Mutating a minibinder against a putative zinc ribbon protein

The target is a putative zinc ribbon domain-containing protein from Bacillota.

Target sequence: MPHKNCQSCGMPLVSREGHQGGTEVDGTRSTSYCKICYQNGKFTAPDMTLEQMREIVKQKLGEFGIPKFLRGLFTRNLHKLDRWTK

Starting binder: QSFADLVKKFFKKHIKKYGKKLDPNIAEAMINIAEDYEEHPEEFKEVESKENEKELKRLIKKLD

Structure prediction before any mutation:
Amino acid sequence: MPHKNCQSCGMPLVSREGHQGGTEVDGTRSTSYCKICYQNGKFTAPDMTLEQMREIVKQKLGEFGIPKFLRGLFTRNLHKLDRWTK
Amino acid sequence: QSFADLVKKFFKKHIKKYGKKLDPNIAEAMINIAEDYEEHPEEFKEVESKENEKELKRLIKKLD
């Protein structure tokens, strides 16, 4: 089942620049994880914790001028994503 | 003018001003959050405050 959002970082998989899925070992495009989080069938940061992911996403939002009080809106539901629900 | 209207206005102006400099996935996420806010305003109450309203108005003005 294709996902609308990366099941690791929560960002949309489809944007104005197309599908941003990562790669499986055989080079096919992931329908669950984005290219930043997932390459060659593996997470690029396999030992990252959920809280570390929340902080990295918040830092990126700050770099693009999003105020602190709005950043949580992008990260509050990460715990529901496939990567973090085990 | 509601807090949700201010958030939507900020996101729209932010996307317009930054254009191609803004990560397109972040831009899409901003659009989706504004839509979710309109449909489920009760889920966004914790960010609504007079302090945050003032900051949004300030940021919107700077984008003008």

Every structure and binding outcome here is a computational prediction, and none comes from an assay.

Y18L and E46D in the binder are predicted to strengthen binding to the target. Y18, in the first helix, has no steady contact, whereas leucine grazes target F64. In the third helix, E46 only brushes target R76, while the shorter aspartate forms a salt bridge with it. Either the nonpolar touch or the charge pairing could be responsible. This design becomes the incumbent, the best so far and the base for further mutations.

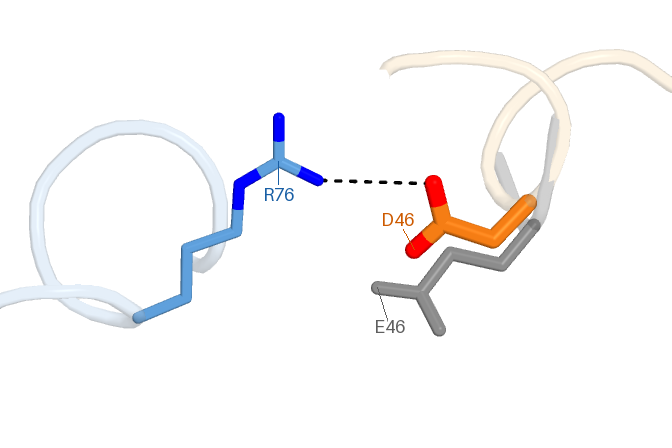
E46D beside target R76, with the old side chain in gray, the new one in orange and target residues in blue. Each close-up shows one of several predicted models, with close polar atoms joined by dashes; the text goes by what most predictions agree on, which may be fewer bonds.

With E43F and L56R in place, the binder appears to fall far short of the incumbent. E43 had hydrogen-bonded through its backbone to target R76, and L56, in the fourth helix, had rested against target F69. The model cannot place the mutant reliably, so its contacts are unknown. Putting a charge into a hydrophobic contact may be costly, but E43F could also contribute. Both are dropped.

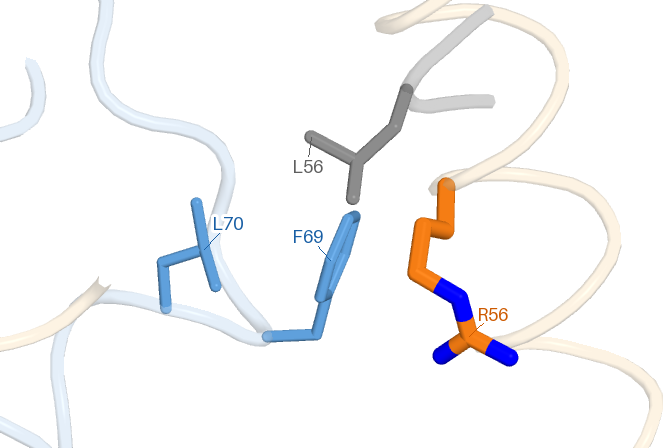
L56R near target F69 and L70, with the variant laid onto the earlier design's pose.

After F3Y and D23E, the modelled interface is plausibly less stable. Binder position 3 loses its faint touch on target F69. In the loop after the first helix, E23 keeps the aspartate's contact with target F64 and adds a salt bridge to target K60. However, the backbone hydrogen bonds from binder G19 and L22 to target R16 disappear, and binder I26 leaves target L61. The new charge pair may not repay a disturbed loop, and the incumbent stays.

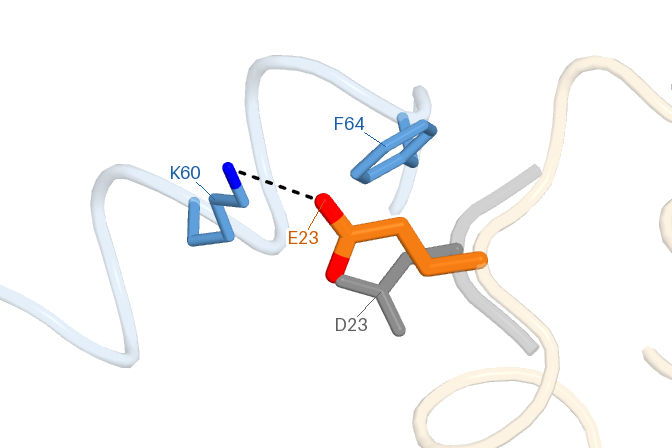
D23E with target K60 and F64.

H14L with D36E is likely an improvement in predicted binding. H14, in the first helix, had hydrogen-bonded to the backbone of target F64 and leaned on G65. Leucine gives up that bond and only skims target F64, G65 and I66, but binder L18 now settles against F64 and binder I26 trades target K60 for M11. Position 36 has no steady contact before or after. Better nonpolar packing nearby may explain the gain, though neither mutation is tested alone. Both enter the incumbent.

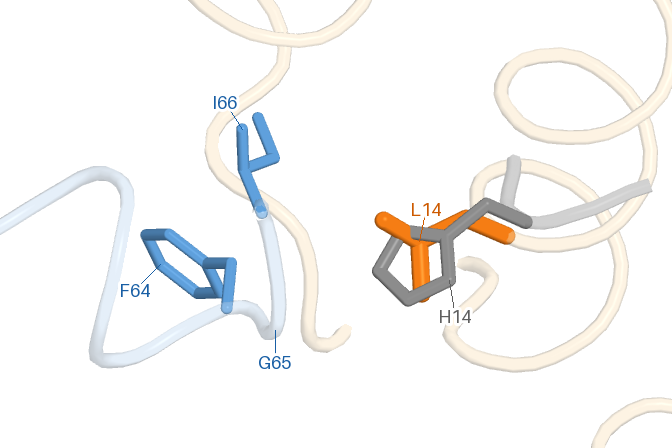
H14L with target F64, G65 and I66.

F11L with L59I probably impairs binding severely, by the prediction. F11, in the first helix, spans target L70 and F74, while leucine reaches only F74. In the fourth helix, I59 keeps the contact with target P67. Binder F10 and L14 gain contact with target I66, but binder D23, I26 and A29 lose theirs with target F64, L61 and F74, respectively. The smaller side chain at 11 is the more obvious suspect. Neither mutation is kept.

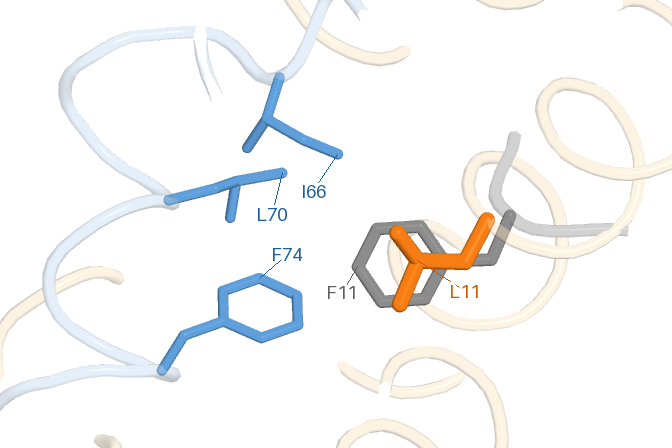
F11L with target I66, L70 and F74.

Under F11L alone, predicted binding is much worse. The leucine leaves target L70 and F74 and merely grazes I66, and binder I26 loses target M11 and L61. This mutation is thus enough to account for the previous result. Leucine is hydrophobic too, so the patch seems to need the reach and broad face of the aromatic ring. F11 stays.

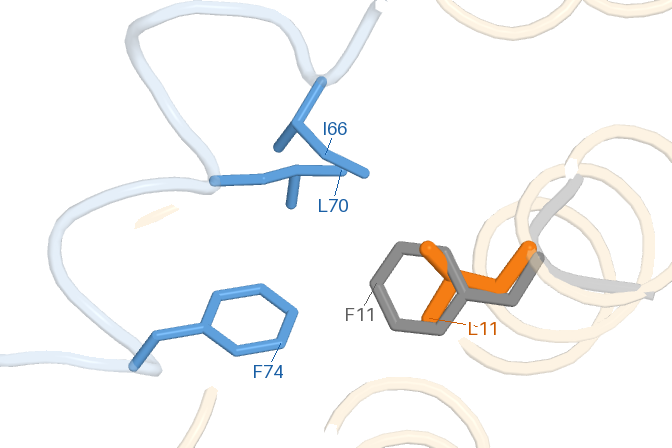
F11L, made alone, with target I66, L70 and F74.

L22N and E43L in the binder are predicted to weaken binding sharply. Loop residue L22 had lain against target F64, which the polar asparagine hardly reaches, and binder N25 loses target Q20. L43 retains the backbone hydrogen bond to target R76, as a bond made by the main chain can. The contacts point to lost hydrophobic cover on F64, without clearing E43L. The pair is discarded.

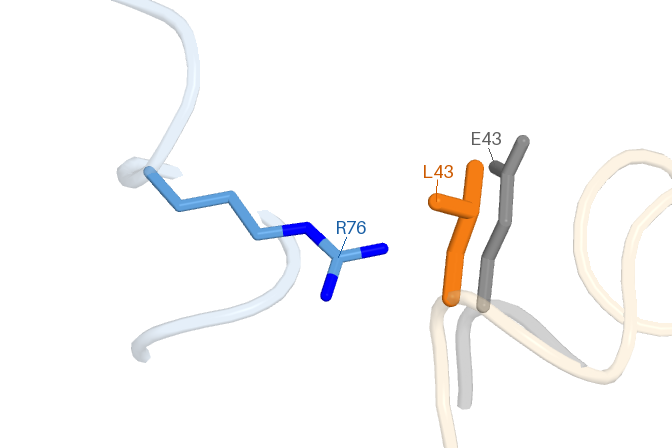
E43L beside target R76.

With F44K and L56Y in place, the modelled binder appears to underperform the incumbent by a wide margin. F44, in the third helix, had covered target L73, and L56 had met target F69. No trustworthy pose emerges for the mutant. Lysine brings charge to a nonpolar contact and tyrosine brings bulk and a hydroxyl, so either could be at fault. The incumbent is unchanged.

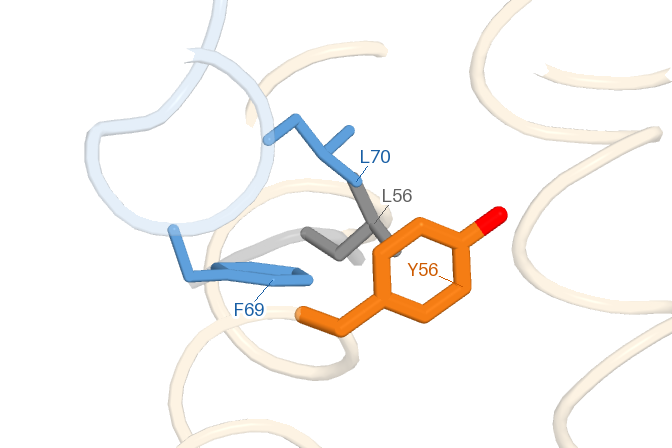
L56Y near target F69 and L70.

The predicted interface after P24I and M30Y is plausibly far less stable. Both lie in the second helix. P24 had touched target E17, while isoleucine just brushes target R16. M30 had fitted against target I66 and F74, while tyrosine meets L61, L70 and F74 and hydrogen-bonds to the L70 backbone. Meanwhile binder F11 loses target F74, and binder L18 loses target F64. The large ring may displace its neighbors, and removing proline may loosen the start of the helix. Both are set aside.

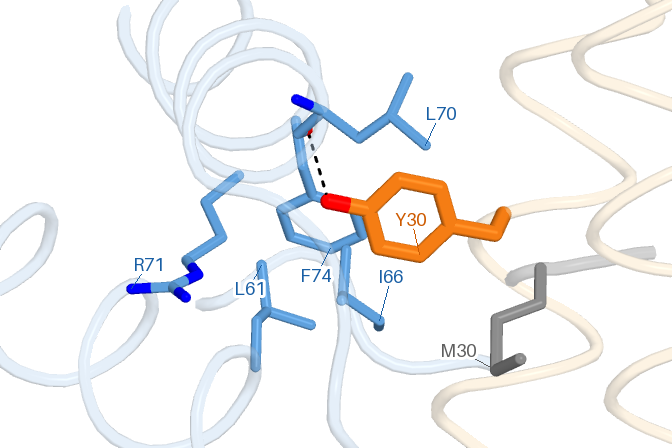
M30Y among target L61, I66, L70, R71 and F74.

L59A is likely a wash for predicted binding. Alanine keeps only a trace of the leucine's contact with target P67, while binder F3 and F10 pick up target F69 and I66. Either the leucine contributes little or these shifts make up for it. With no clear gain, the incumbent keeps L59.

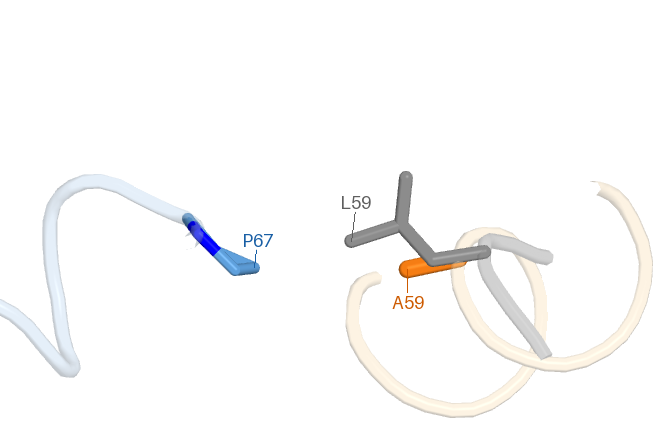
L59A beside target P67.

A29L with M30F probably impairs binding in the model. In the second helix, A29 sits against target P12 and F74, but leucine retains only F74. F30 adds target F64 to the methionine's partners, I66 and F74. Yet binder L18 and D23 lose F64, and binder P24 loses target E17. As with tyrosine at 30, extra bulk seems to rearrange the interface more than improve it. Neither mutation is carried forward.

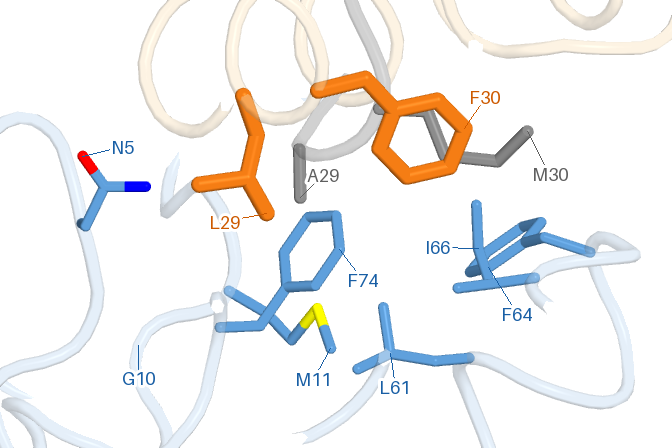
A29L and M30F with nearby target residues, including M11, L61, F64, I66 and F74.

Under N25M, binding to the target is predicted to be better. N25, early in the second helix, had hydrogen-bonded to target S15 and the backbone of P12, and had touched Q20. Methionine gives up those bonds, keeps Q20 and reaches target M11 and C34. Polar groups can bond with water about as well as with a partner, so burying a flexible nonpolar chain beside these sulfur-bearing residues is plausibly the better bargain. N25M joins the incumbent.

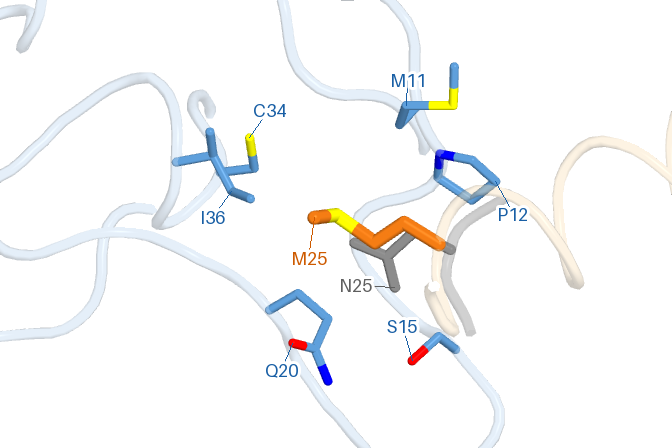
N25M among target M11, P12, S15, Q20, C34 and I36.

P24M and A29V in the binder are predicted to weaken binding greatly. M24 touches target R16 as well as E17, and V29 retains target P12 and F74. The losses lie elsewhere: binder G19 and L22 no longer hydrogen-bond to R16, and binder F11 leaves F74. Proline may help shape the preceding loop, and position 29 may have little room beyond alanine, but the effects cannot be separated. The incumbent stands.

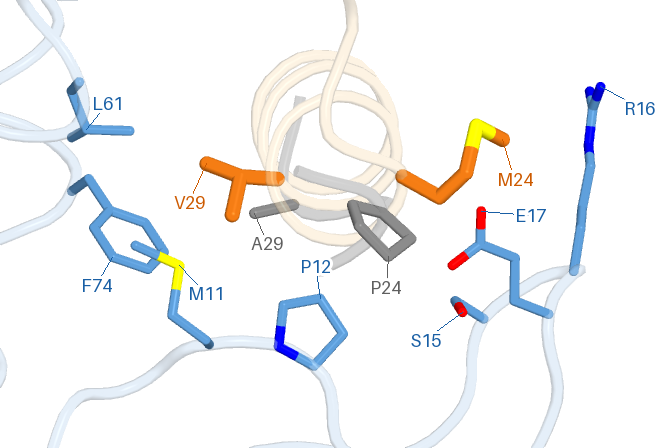
A29V and P24M with nearby target residues, including P12, R16, E17 and F74.

With P24E and N52D in place, the binder appears to trail the incumbent badly in predicted binding. E24 puts a negative charge close to target E17, and the loop again loses its backbone bonds to target R16. D52, in the fourth helix, contacts target F69 as asparagine did. Repulsion may add to the cost, but nonpolar replacements at 24 also appear in poorer designs, suggesting that proline itself matters. Both mutations are dropped.

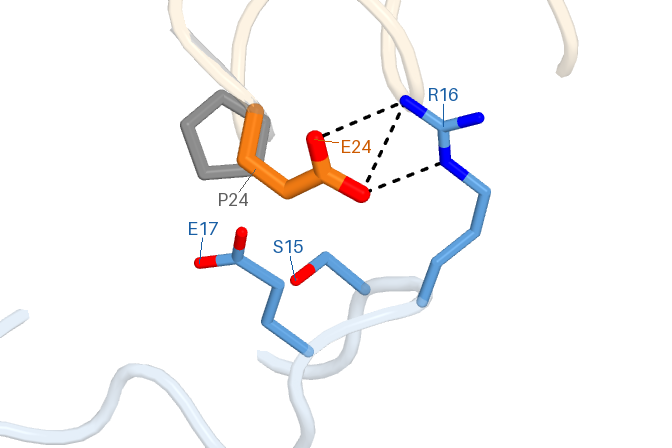
P24E with target S15, R16 and E17.

After V7Y and E43R, the computed interface is plausibly less stable. In the first helix, tyrosine turns the valine's slight touch on target L70 into firm contact, but binder F11 loses both L70 and F74. R43 keeps the backbone bond to target R76, and binder E36 gains a salt bridge with that residue. The tyrosine may crowd out F11, although the charge reversal at 43 could matter too. Neither is kept.

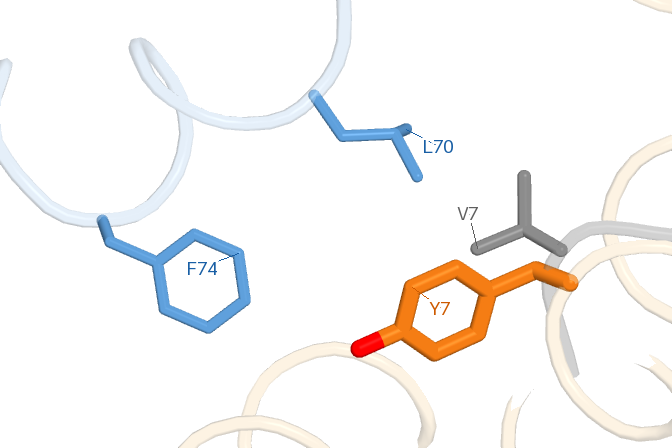
V7Y with target L70 and F74.

N52H is likely a wash in the prediction. Histidine rests against target F69 just as asparagine does, and no other contact changes. The ring seems to be accommodated without adding anything useful, so N52 remains.

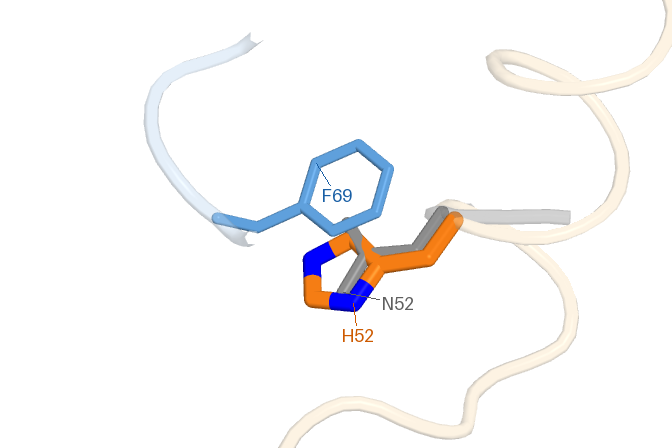
N52H beside target F69.

F10V probably makes little difference to predicted binding. F10, in the first helix, lies against target P67 and L70, whereas valine has no steady contact. Binder F3 and V7 take up contacts with target F69 and L70, which may compensate. Unlike its neighbor F11, this ring seems dispensable, but with no clear gain the incumbent retains it.

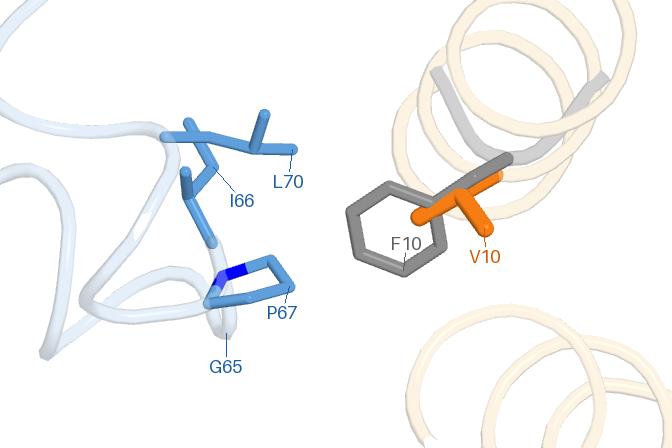
F10V with target G65, I66, P67 and L70.

Under F10L and L14N, predicted binding is far worse. L10 keeps target P67 but loses L70. N14 skims target F64 and G65 but no longer I66, and binder M30 loses target F74. Since valine is tolerated at 10, suspicion falls on the polar asparagine beside a hydrophobic patch, though these small contact changes do not fully explain so large a drop. Both are rejected.

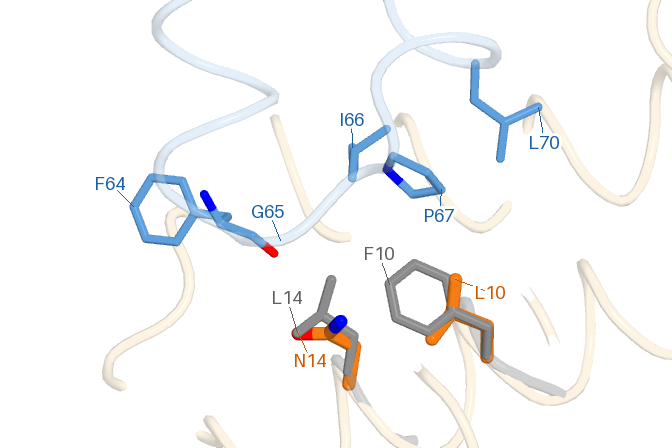
F10L and L14N with target F64, G65, I66, P67 and L70.

The best design overall carries H14L, Y18L, N25M, D36E and E46D. It is predicted to bind far better than the starting binder, with a confidently modelled interface.

Final binder: QSFADLVKKFFKKLIKKLGKKLDPMIAEAMINIAEEYEEHPEEFKDVESKENEKELKRLIKKLD

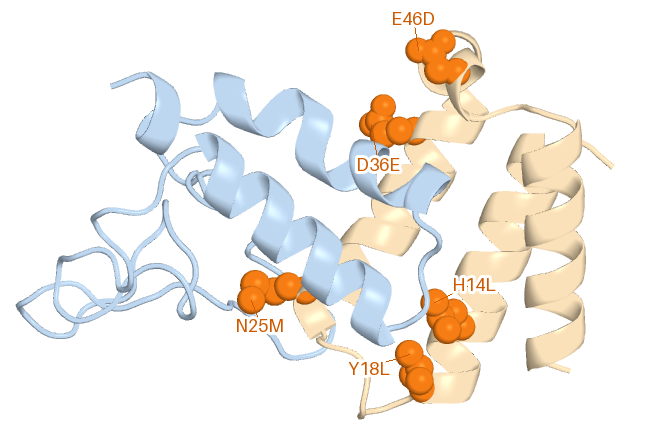
The whole final complex, with the target in pale blue, the binder in pale orange and side chains that differ from the start as orange spheres.

Against this target, the predictions favor well-fitted hydrophobic side chains. The clearest cases, each tested alone, are binder F11 against target L70 and F74, and binder M25 against target M11, Q20 and C34. Evidence from paired mutations supports leucines at binder positions 14, 18 and 22 around target F64, a small A29 and flexible M30 against target F74, F44 on target L73, and L56 on target F69. Binder I26 and I33, never mutated, extend this nonpolar surface. The predictions also favor keeping binder P24 and the loop's backbone hydrogen bonds to target R16. Binder positions 10, 52 and 59 tolerate the single substitutions tried.

The predictions argue against shrinking binder F11 and, less directly, against added bulk at 7, 29 or 30, polar or charged residues at 14, 22, 44 or 56, and an acid at 24 facing target E17. Every design that replaces binder E43 also fares worse, though always with a second mutation. Salt bridges are a poor guide here: the one between binder D46 and target R76 appears in several poorer designs and is absent from the final model. An added contact looks most promising when the surrounding packing survives it.